# Reshaping a minibinder for a DinB family protein

The target surface covered by this binder combines a histidine-rich patch on neighbouring helices with surrounding loops that carry both charged and hydrophobic side chains. The target is a DinB family protein from Bacteroidota, possibly a single domain of it, and the binder is a helical minibinder of 67 residues.

Target sequence: MNLNQACANILAQLTELVNQIHEPDFTKPAETLSRSTIGQHLRHTLEFFICFENGFQQGLVNYDKRAHDKRMESDKFIALSTIDRIRDFVFRLEEKAMRLEVGYDLEREDFITIETTAMRELVYNIEHAVHHMAIMKIGIHEIAPYVNLAPDFGVAASTLRYKEIAFSHAHS

Starting binder: GKEELKEVIEEALEMVEENPDLYLQAAAAIYNELGDSDNGVQSKIDKALPDPDSMVETLNEILEELQ

In silico complex, binder last:
């Protein structure tokens, strides 16, 4: 299994979540998430992928300048179509050199530019997604326990191994 | 605003220091306060998601910059 397929599996898990969750619960504030919503964490995840896709076309990515589309957090059709768009991008994605603008401090005008590659940014987006999926899983247990999630939902293979051996190593 | 963000980050830091297993819930509180704000805090929090020690270190750094 290559990295593109690993990402496609993560995106399929997100599709399965969105297909199952009732729309009122998608937008319902969860107390265990400090009143954020499952939809908000999904939107945050998807916006990073879209930012990556746009940056891939241009050869330059800056996640602090990502576009925002609040419909992703409240309209399940928009969320599903966005996941499908990202899946198509990831399916065709090939390695190439890119540049990444990184915030050096809290002043966003002070970006530095570093070298990266498409596959390094894909790894970042997968790890980012997995962590927000773990947050969404917490919200699902509170708000929408009828949603059936795969046992590894929100858990990367390295994170699962880490928990099995007491959080000591196996990060990859 | 800045004062509200600082308060949320201070509360998040206390939460993680008292119980490291809650660090993702603490991160959720910060994301909720930030909304669509692009002041660089979201990117720092995203990089700290791998583990609670990274979260504590990052939250302290952000608080120092907000002082």
């Amino acid at each position: 299994m290559n990295l593109n397929q690993a990402c496609a599996n993560i995106l399929a898990q997100l599709t399965e979540l969105v297909n199952q969750i009732h729309e009122p619960d998608f937008t319902k504030p969860a107390e265990t998430l400090s009143r954020s919503t499952i939809g908000q964490h999904l939107r945050h995840t998807l916006e990073f992928f879209i930012c990556f896709e746009n940056g891939f076309q241009q050869g330059l990515v800056n996640y602090d300048k990502r576009a925002h589309d609040k419909r992703m957090e409240s309209d399940k059709f928009i969320a599903l179509s966005t996941i499908d768009r990202i899946r198509d991008f990831v399916f065709r994605l090939e390695e190439k050199a890119m540049r990444l603008e990184v915030g050096y401090d809290l002043e966003r005008e002070d970006f530095i530019t570093i070298e990266t590659t498409a596959m390094r940014e894909l790894v970042y987006n997968i790890e980012h997604a997995v962590h927000h999926m773990a947050i969404m899983k917490i919200g699902i247990h509170e708000i929408a326990p009828y949603v059936n999630l795969a046992p590894d939902f929100g858990v990367a293979a390295s994170t699962l191994r880490y928990k099995e051996i007491a959080f000591s190593h196996a990060h990859s | 605003g800045k004062e509200e963000l600082k308060e949320v980050i201070e509360e998040a830091l206390e939460m993680v220091e008292e119980n490291p297993d809650l660090y993702l819930q603490a991160a959720a509180a910060i994301y909720n306060e930030l909304g669509d704000s692009d002041n660089g805090v979201q990117s720092k929090i995203d990089k700290a998601l791998p583990d609670p020690d990274s979260m504590v270190e990052t939250l302290n750094e952000i608080l120092e910059e907000l002082q």

All structures and outcomes here come from computational prediction rather than measurement, so real binding may differ. Each mutant is made from the best design so far and compared with it.

## Y31F and Q42M

Binder Tyr31, on helix 2, rests against target His41 and His132, while Gln42, on helix 3, hydrogen-bonds to target His44 and Arg66. With both mutations, the modelled interaction gets much stronger, and the pair is carried forward.

Phe31 lies against target Ser36, Gln40, His41 and His44, whereas Met42 makes little contact. Elsewhere, binder Ser43 gains a hydrogen bond to target Arg66. The ring may settle better without its hydroxyl, but neither mutation can be credited separately.

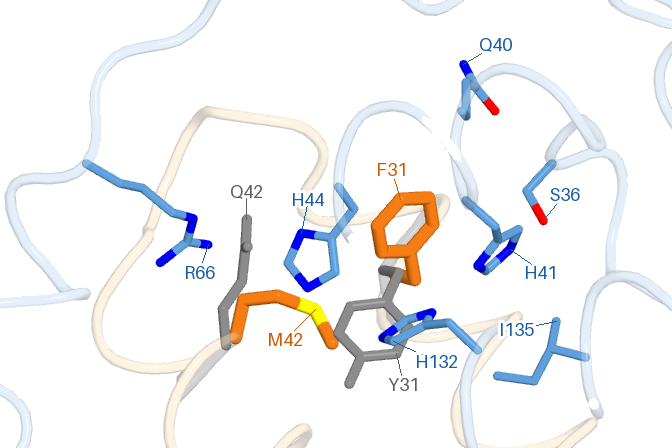
Y31F and Q42M near target His41, His44 and Arg66, with old side chains gray, new ones orange and target residues blue. The close-ups each come from a single predicted structure, whose polar contacts are dashed; some don't hold up in repeat predictions, and the text doesn't count them.

## A28G

The methyl group of binder Ala28, on helix 2, sits against target Leu33. The glycine mutant is far inferior by the score. Gly28 hardly reaches the target, so the likely costs are a lost hydrophobic contact and a more flexible helix.

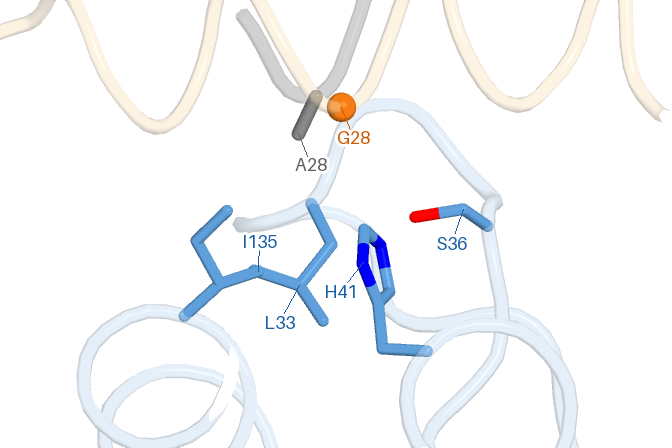
A28G beside target Leu33, Ser36 and His41.

## G40V

Binder Gly40, on helix 3, only grazes target Asp64. Valine leaves the score about level and is not kept. It does lean on Asp64, but a nonpolar group probably gains little beside a carboxylate.

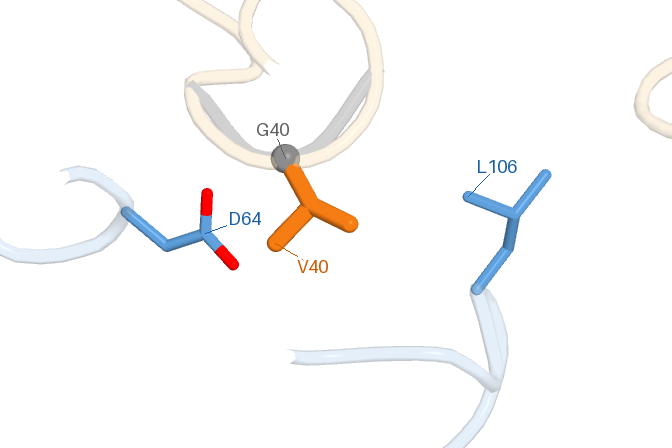
G40V with target Asp64 and Leu106.

## N39D

On helix 3, binder Asn39 lies against target Asp64 and Arg66 and hydrogen-bonds to His68 and the Asp64 backbone. The aspartate mutant is superior by the score and becomes the best design so far.

Asp39 gives up the backbone bond, keeps the one to His68 and forms a salt bridge with Arg66. Adding a complementary charge without changing shape is the likely benefit.

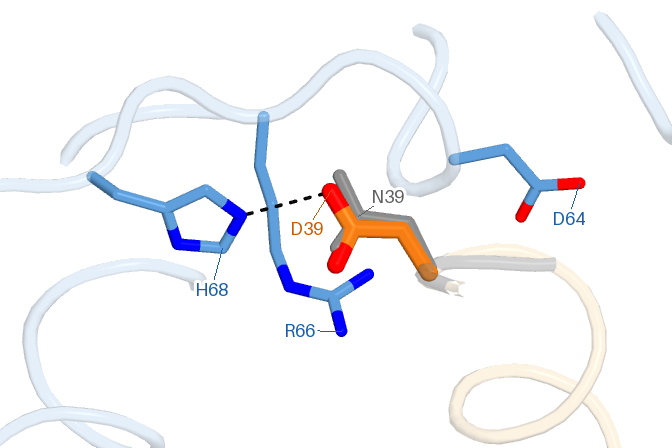
N39D among target Asp64, Arg66 and His68.

## N32D

Binder Asn32, on helix 2, hydrogen-bonds to the backbone of target Ser34 and touches Ser36. The same amide-to-acid swap here makes the modelled interaction much weaker. Asp32 contacts target Arg35 and Ser36 but loses the backbone bond, plausibly because a carboxylate cannot donate a hydrogen bond as an amide can.

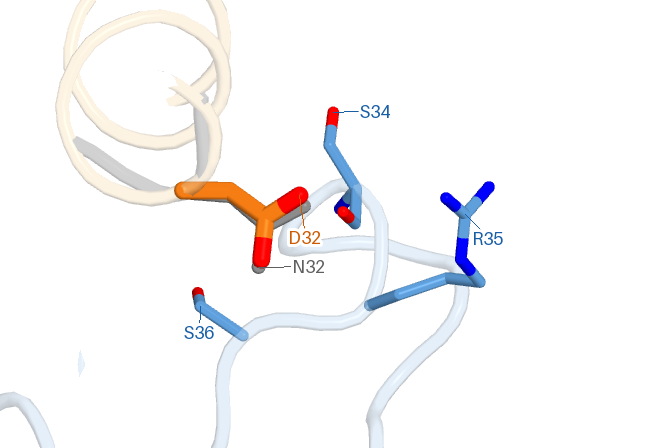
N32D next to target Ser34, Arg35 and Ser36.

## G40K

Binder Gly40, with its faint contact to target Asp64, now becomes lysine. The modelled interaction is essentially unchanged, so glycine stays. Lys40 reaches target Asp64, Gly103, Leu106 and Phe111 and hydrogen-bonds to the backbone of Asp105 and Arg108. The contacts do not explain why this brings no gain.

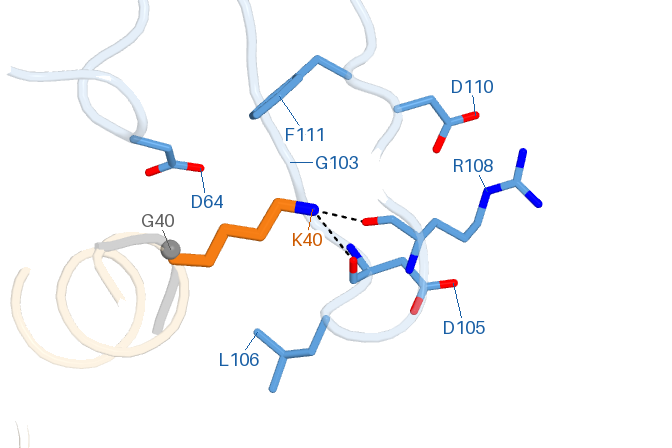
G40K with target Asp64, Asp105, Leu106 and Arg108.

## S43A

The hydroxyl of binder Ser43, on helix 3, hydrogen-bonds to target Asp64 and Arg66. Removing it gives a far inferior score. Ala43 makes neither bond, which suggests that this charged spot needs a polar partner.

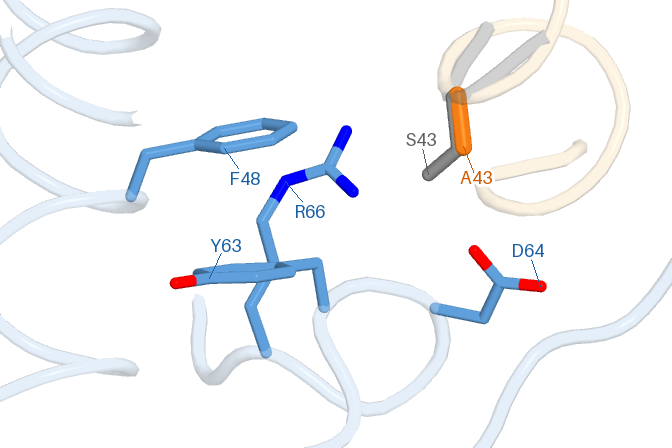
S43A near target Asp64 and Arg66.

## F31Q and N32T

Binder Phe31 touches target Ser36, Gln40, His41, His44 and His132, and neighbouring Asn32 bonds to the target's Ser34 backbone. The double mutant's modelled interaction is much weaker.

Thr32 still bonds to the backbone, at Ser34 and Ser36, but Gln31 offers only a hydrogen bond to His41. Losing the ring's broad contact is a plausible cause, though the two effects are not separated.

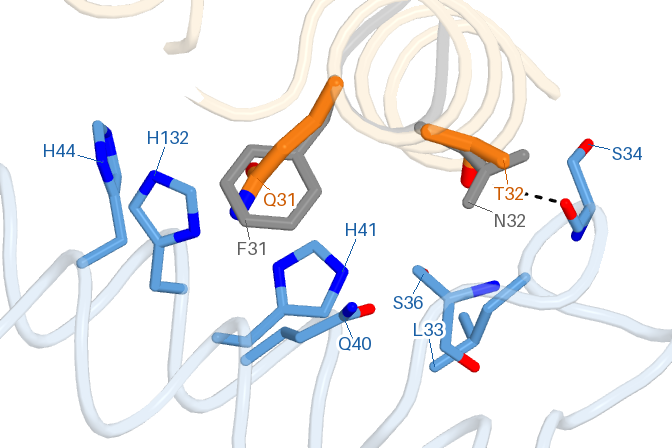
F31Q and N32T with target Ser34, Ser36, His41 and His132.

## F31Y and N32R

The same binder pair, the ring on the histidine patch and the amide bonded to target Ser34, becomes tyrosine and arginine. By the score, this mutant is far inferior.

Tyr31 hydrogen-bonds to target His132 but leaves Ser36, Gln40 and His44, while Arg32 bonds to the backbone of Arg35 instead of Ser34. Either shift could be responsible.

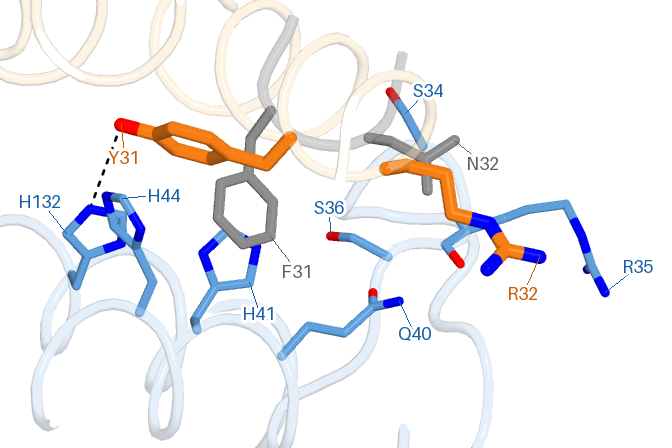
F31Y and N32R with target Arg35, Ser36, His41 and His132.

## S43N

Binder Ser43, the partner of target Asp64 and Arg66, is exchanged for a larger polar residue. The score is about the same, and serine stays. Asn43 loses the Arg66 bond but keeps one to Asp64. Taken with the alanine mutant, this suggests that bonding to Asp64 is what matters most here.

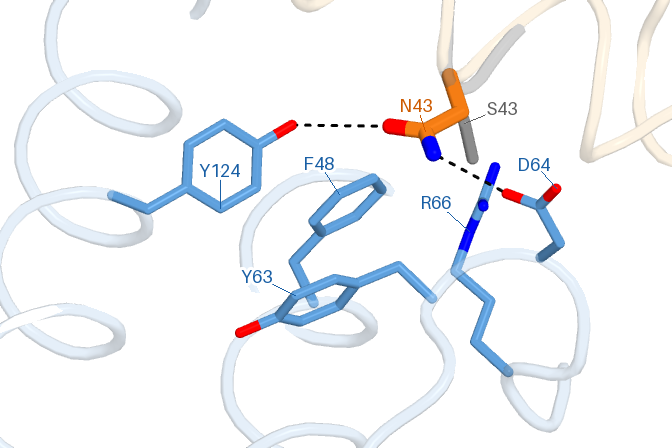
S43N near target Asp64 and Arg66.

## A29E, K44I and K47R

Binder Ala29, on helix 2, grazes target Ser34. On helix 3, Lys44 rests on target Leu106, and Lys47 only skims Val102 and Tyr124. Together, the three mutations make the modelled interaction much weaker.

Glu29 now touches Ser34, Ile44 still meets Leu106, and Arg47 lies against Tyr124. Binder Leu49 loses contact with target His132, but the contacts give no clear explanation for so large a drop.

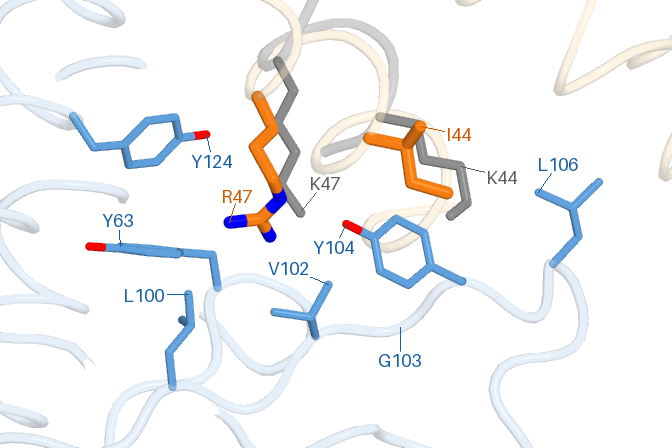
K44I and K47R with target Val102, Leu106 and Tyr124.

## Q25L, E65A and L66A

Binder Gln25, on helix 2, lightly contacts target Thr32, Ser34 and Ile138. On helix 4, Glu65 touches target Leu106 near the like-charged Asp105, and Leu66 brushes Leu106. The result is far inferior by the score.

Leu25 no longer reaches Ile138, Ala65 still meets Leu106, and Ala66 has no lasting contact. Lost packing may be the cause, but no single mutation can be blamed.

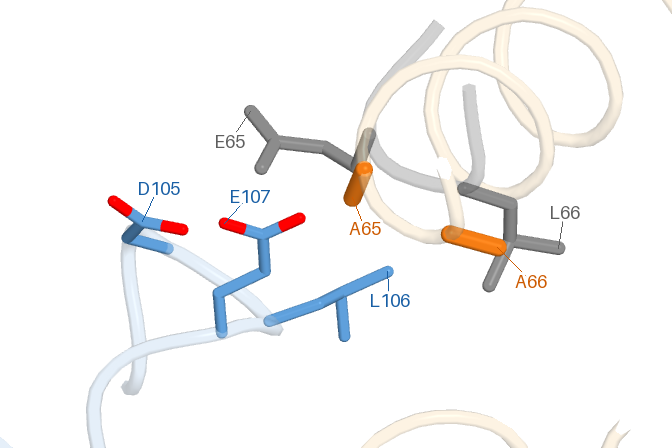
E65A and L66A beside target Asp105 and Leu106.

## D36E, D46F and L49S

Binder Asp36, in a loop, forms a salt bridge with target Arg43. Asp46, on helix 3, hydrogen-bonds to target His44, His128 and His132, and the loop residue Leu49 covers His131 and His132. The mutant scores as far inferior.

The prediction cannot place this binder reliably, so its contacts are unknown. Putting a bulky ring in place of the histidine-bonded carboxylate is one plausible cause among the three.

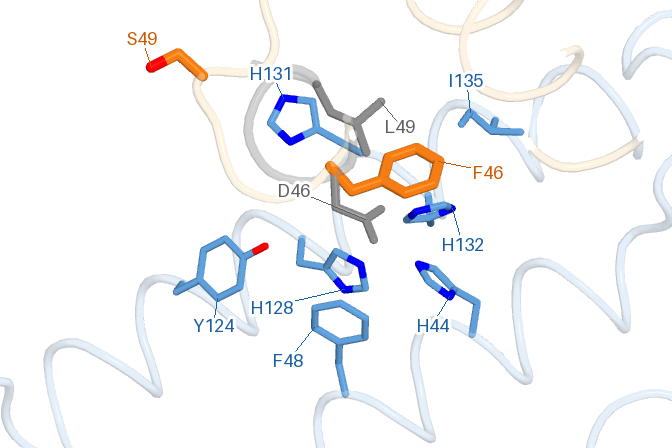
D46F and L49S, laid onto the earlier design's pose, with target His44, His128, His131 and His132.

## L24V

Binder Leu24, on helix 2, makes a hydrophobic contact with target Ile135. With valine, the modelled interaction gets much weaker. Val24 still touches Ile135, but binder Leu49 loses target His132. The shorter, beta-branched side chain may disturb the surrounding fit, and it also suits a helix less well.

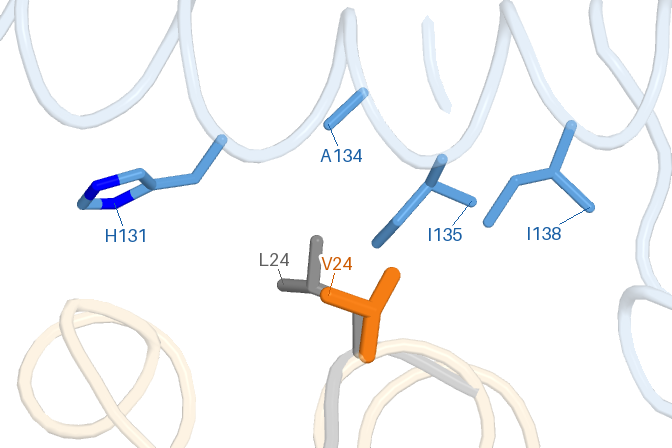
L24V near target His131, Ile135 and Ile138.

## G40K, K47R and P50G

Binder Gly40 and Lys47 make only glancing contacts, with target Asp64 and with Val102 and Tyr124 respectively, while the loop residue Pro50 rests on target His131. The modelled interaction gets stronger, and all three mutations are carried forward.

Lys40 again bonds to the backbone of target Asp105 and Arg108, whereas Arg47 and Gly50 scarcely meet the target. Since G40K alone made no difference, the gain seems to need at least one of the others, perhaps through a more adaptable loop.

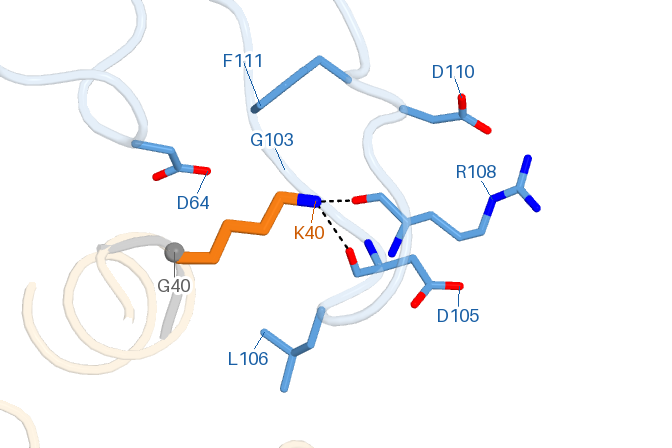
G40K with target Asp64, Gly103, Asp105, Leu106 and Arg108.

## E65Q

Binder Glu65 touches target Leu106 and bonds to its backbone, close to the negative charge of Asp105. Glutamine scores about the same and is not adopted. Gln65 keeps both Leu106 contacts and removes the like-charge pairing, which therefore seems to cost little.

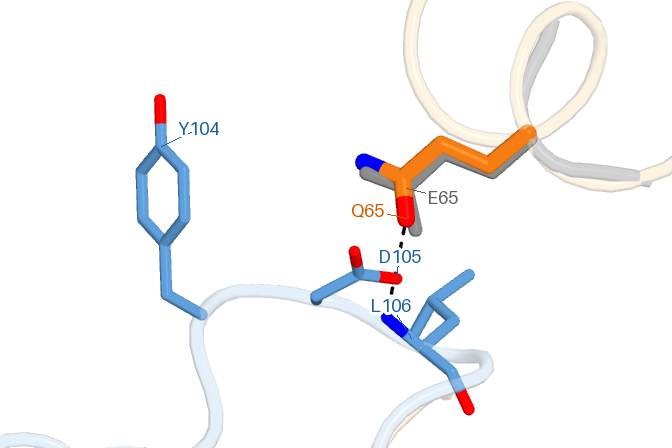
E65Q beside target Asp105 and Leu106.

## Q25A

In the best design so far, binder Gln25 lies against target Ile138. Trimming it to alanine gives a far inferior score. Ala25 falls short of Ile138, and binder Phe31 loses target His132. Reach probably matters here, since the earlier leucine also missed Ile138.

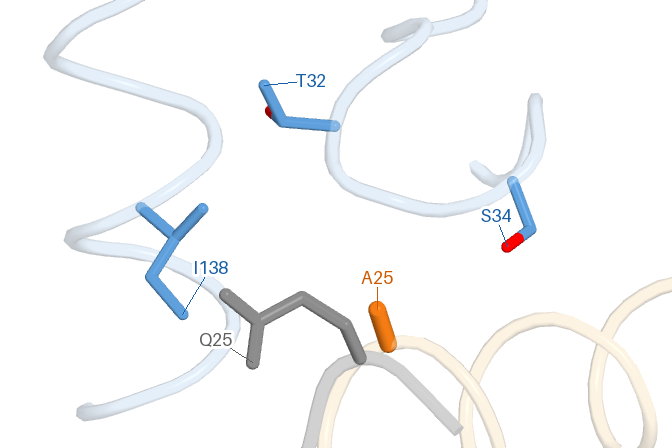
Q25A with target Thr32, Ser34 and Ile138.

## F31N

Binder Phe31, spread across the target's histidine patch, is now mutated alone. The modelled interaction becomes much weaker. Asn31 touches only target His41, supporting the idea that a small polar group cannot replace the ring's broad surface.

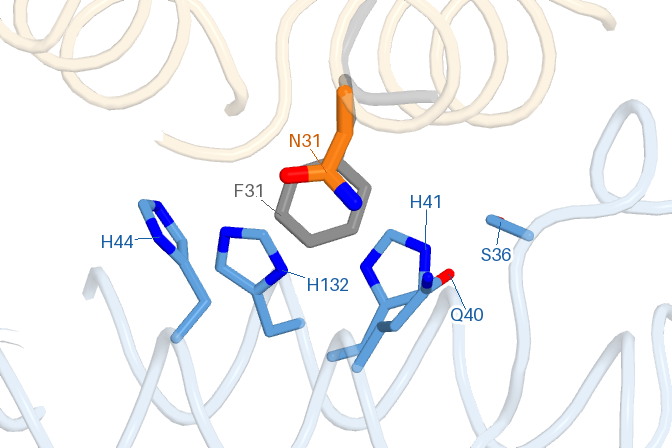
F31N with target Ser36, Gln40, His41, His44 and His132.

## F31Y, D39N and K40G

These mutations restore starting residues in place of binder Phe31 on the histidine patch, Asp39 paired with target Arg66, and Lys40 bonded to the target loop around Asp105. The mutant is far inferior by the score.

Tyr31 bonds to target His132 but leaves Ser36 and Gln40, Asn39 lacks the salt bridge, and Gly40 loses the backbone bonds. The earlier N39D result suggests that the salt bridge accounts for part of the drop.

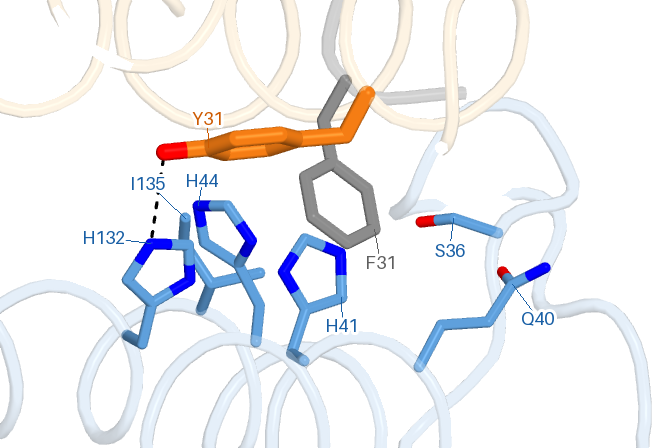
F31Y with target Ser36, Gln40, His41, His44 and His132.

## The resulting design

The best design overall carries Y31F, N39D, G40K, Q42M, K47R and P50G. It is far superior to the start by the score, and its interface is predicted with confidence.

Final binder: GKEELKEVIEEALEMVEENPDLYLQAAAAIFNELGDSDDKVMSKIDRALGDPDSMVETLNEILEELQ

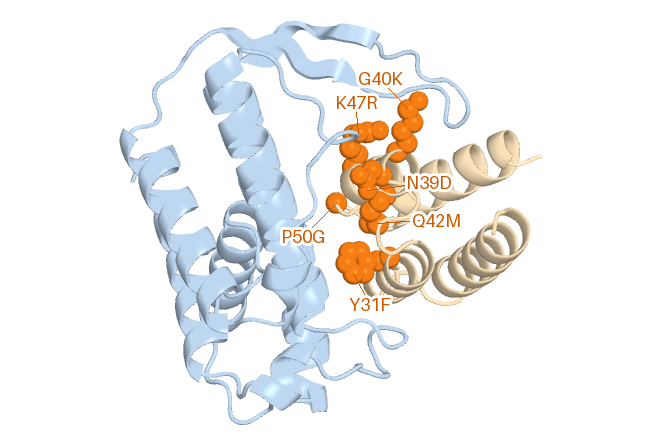
The final complex, with the target pale blue, the binder pale orange and side chains that differ from the start as orange spheres.

## What this target wants from a binder

On binder helix 2, the predictions favor phenylalanine at 31 over the histidine patch, leucine at 24 against target Ile135, and alanine at 28 against target Leu33. They also favor glutamine at 25, reaching target Ile138, and asparagine at 32, bonding to the target's Ser34 backbone.

On helix 3, they favor aspartate at 39 for target Arg66 and a hydrogen-bond donor, serine or asparagine, at 43 for target Asp64. Binder Asp36, Asp46 and Leu49 seem worth preserving, although they were only changed together. Positions 40 and 65 are more tolerant, and Lys40 appears in a gain only alongside Arg47 and Gly50.

The predictions argue against shortening the side chains at binder positions 24, 25 and 28, placing a small polar residue at 31 or an acid at 32, and removing the polar group at 43.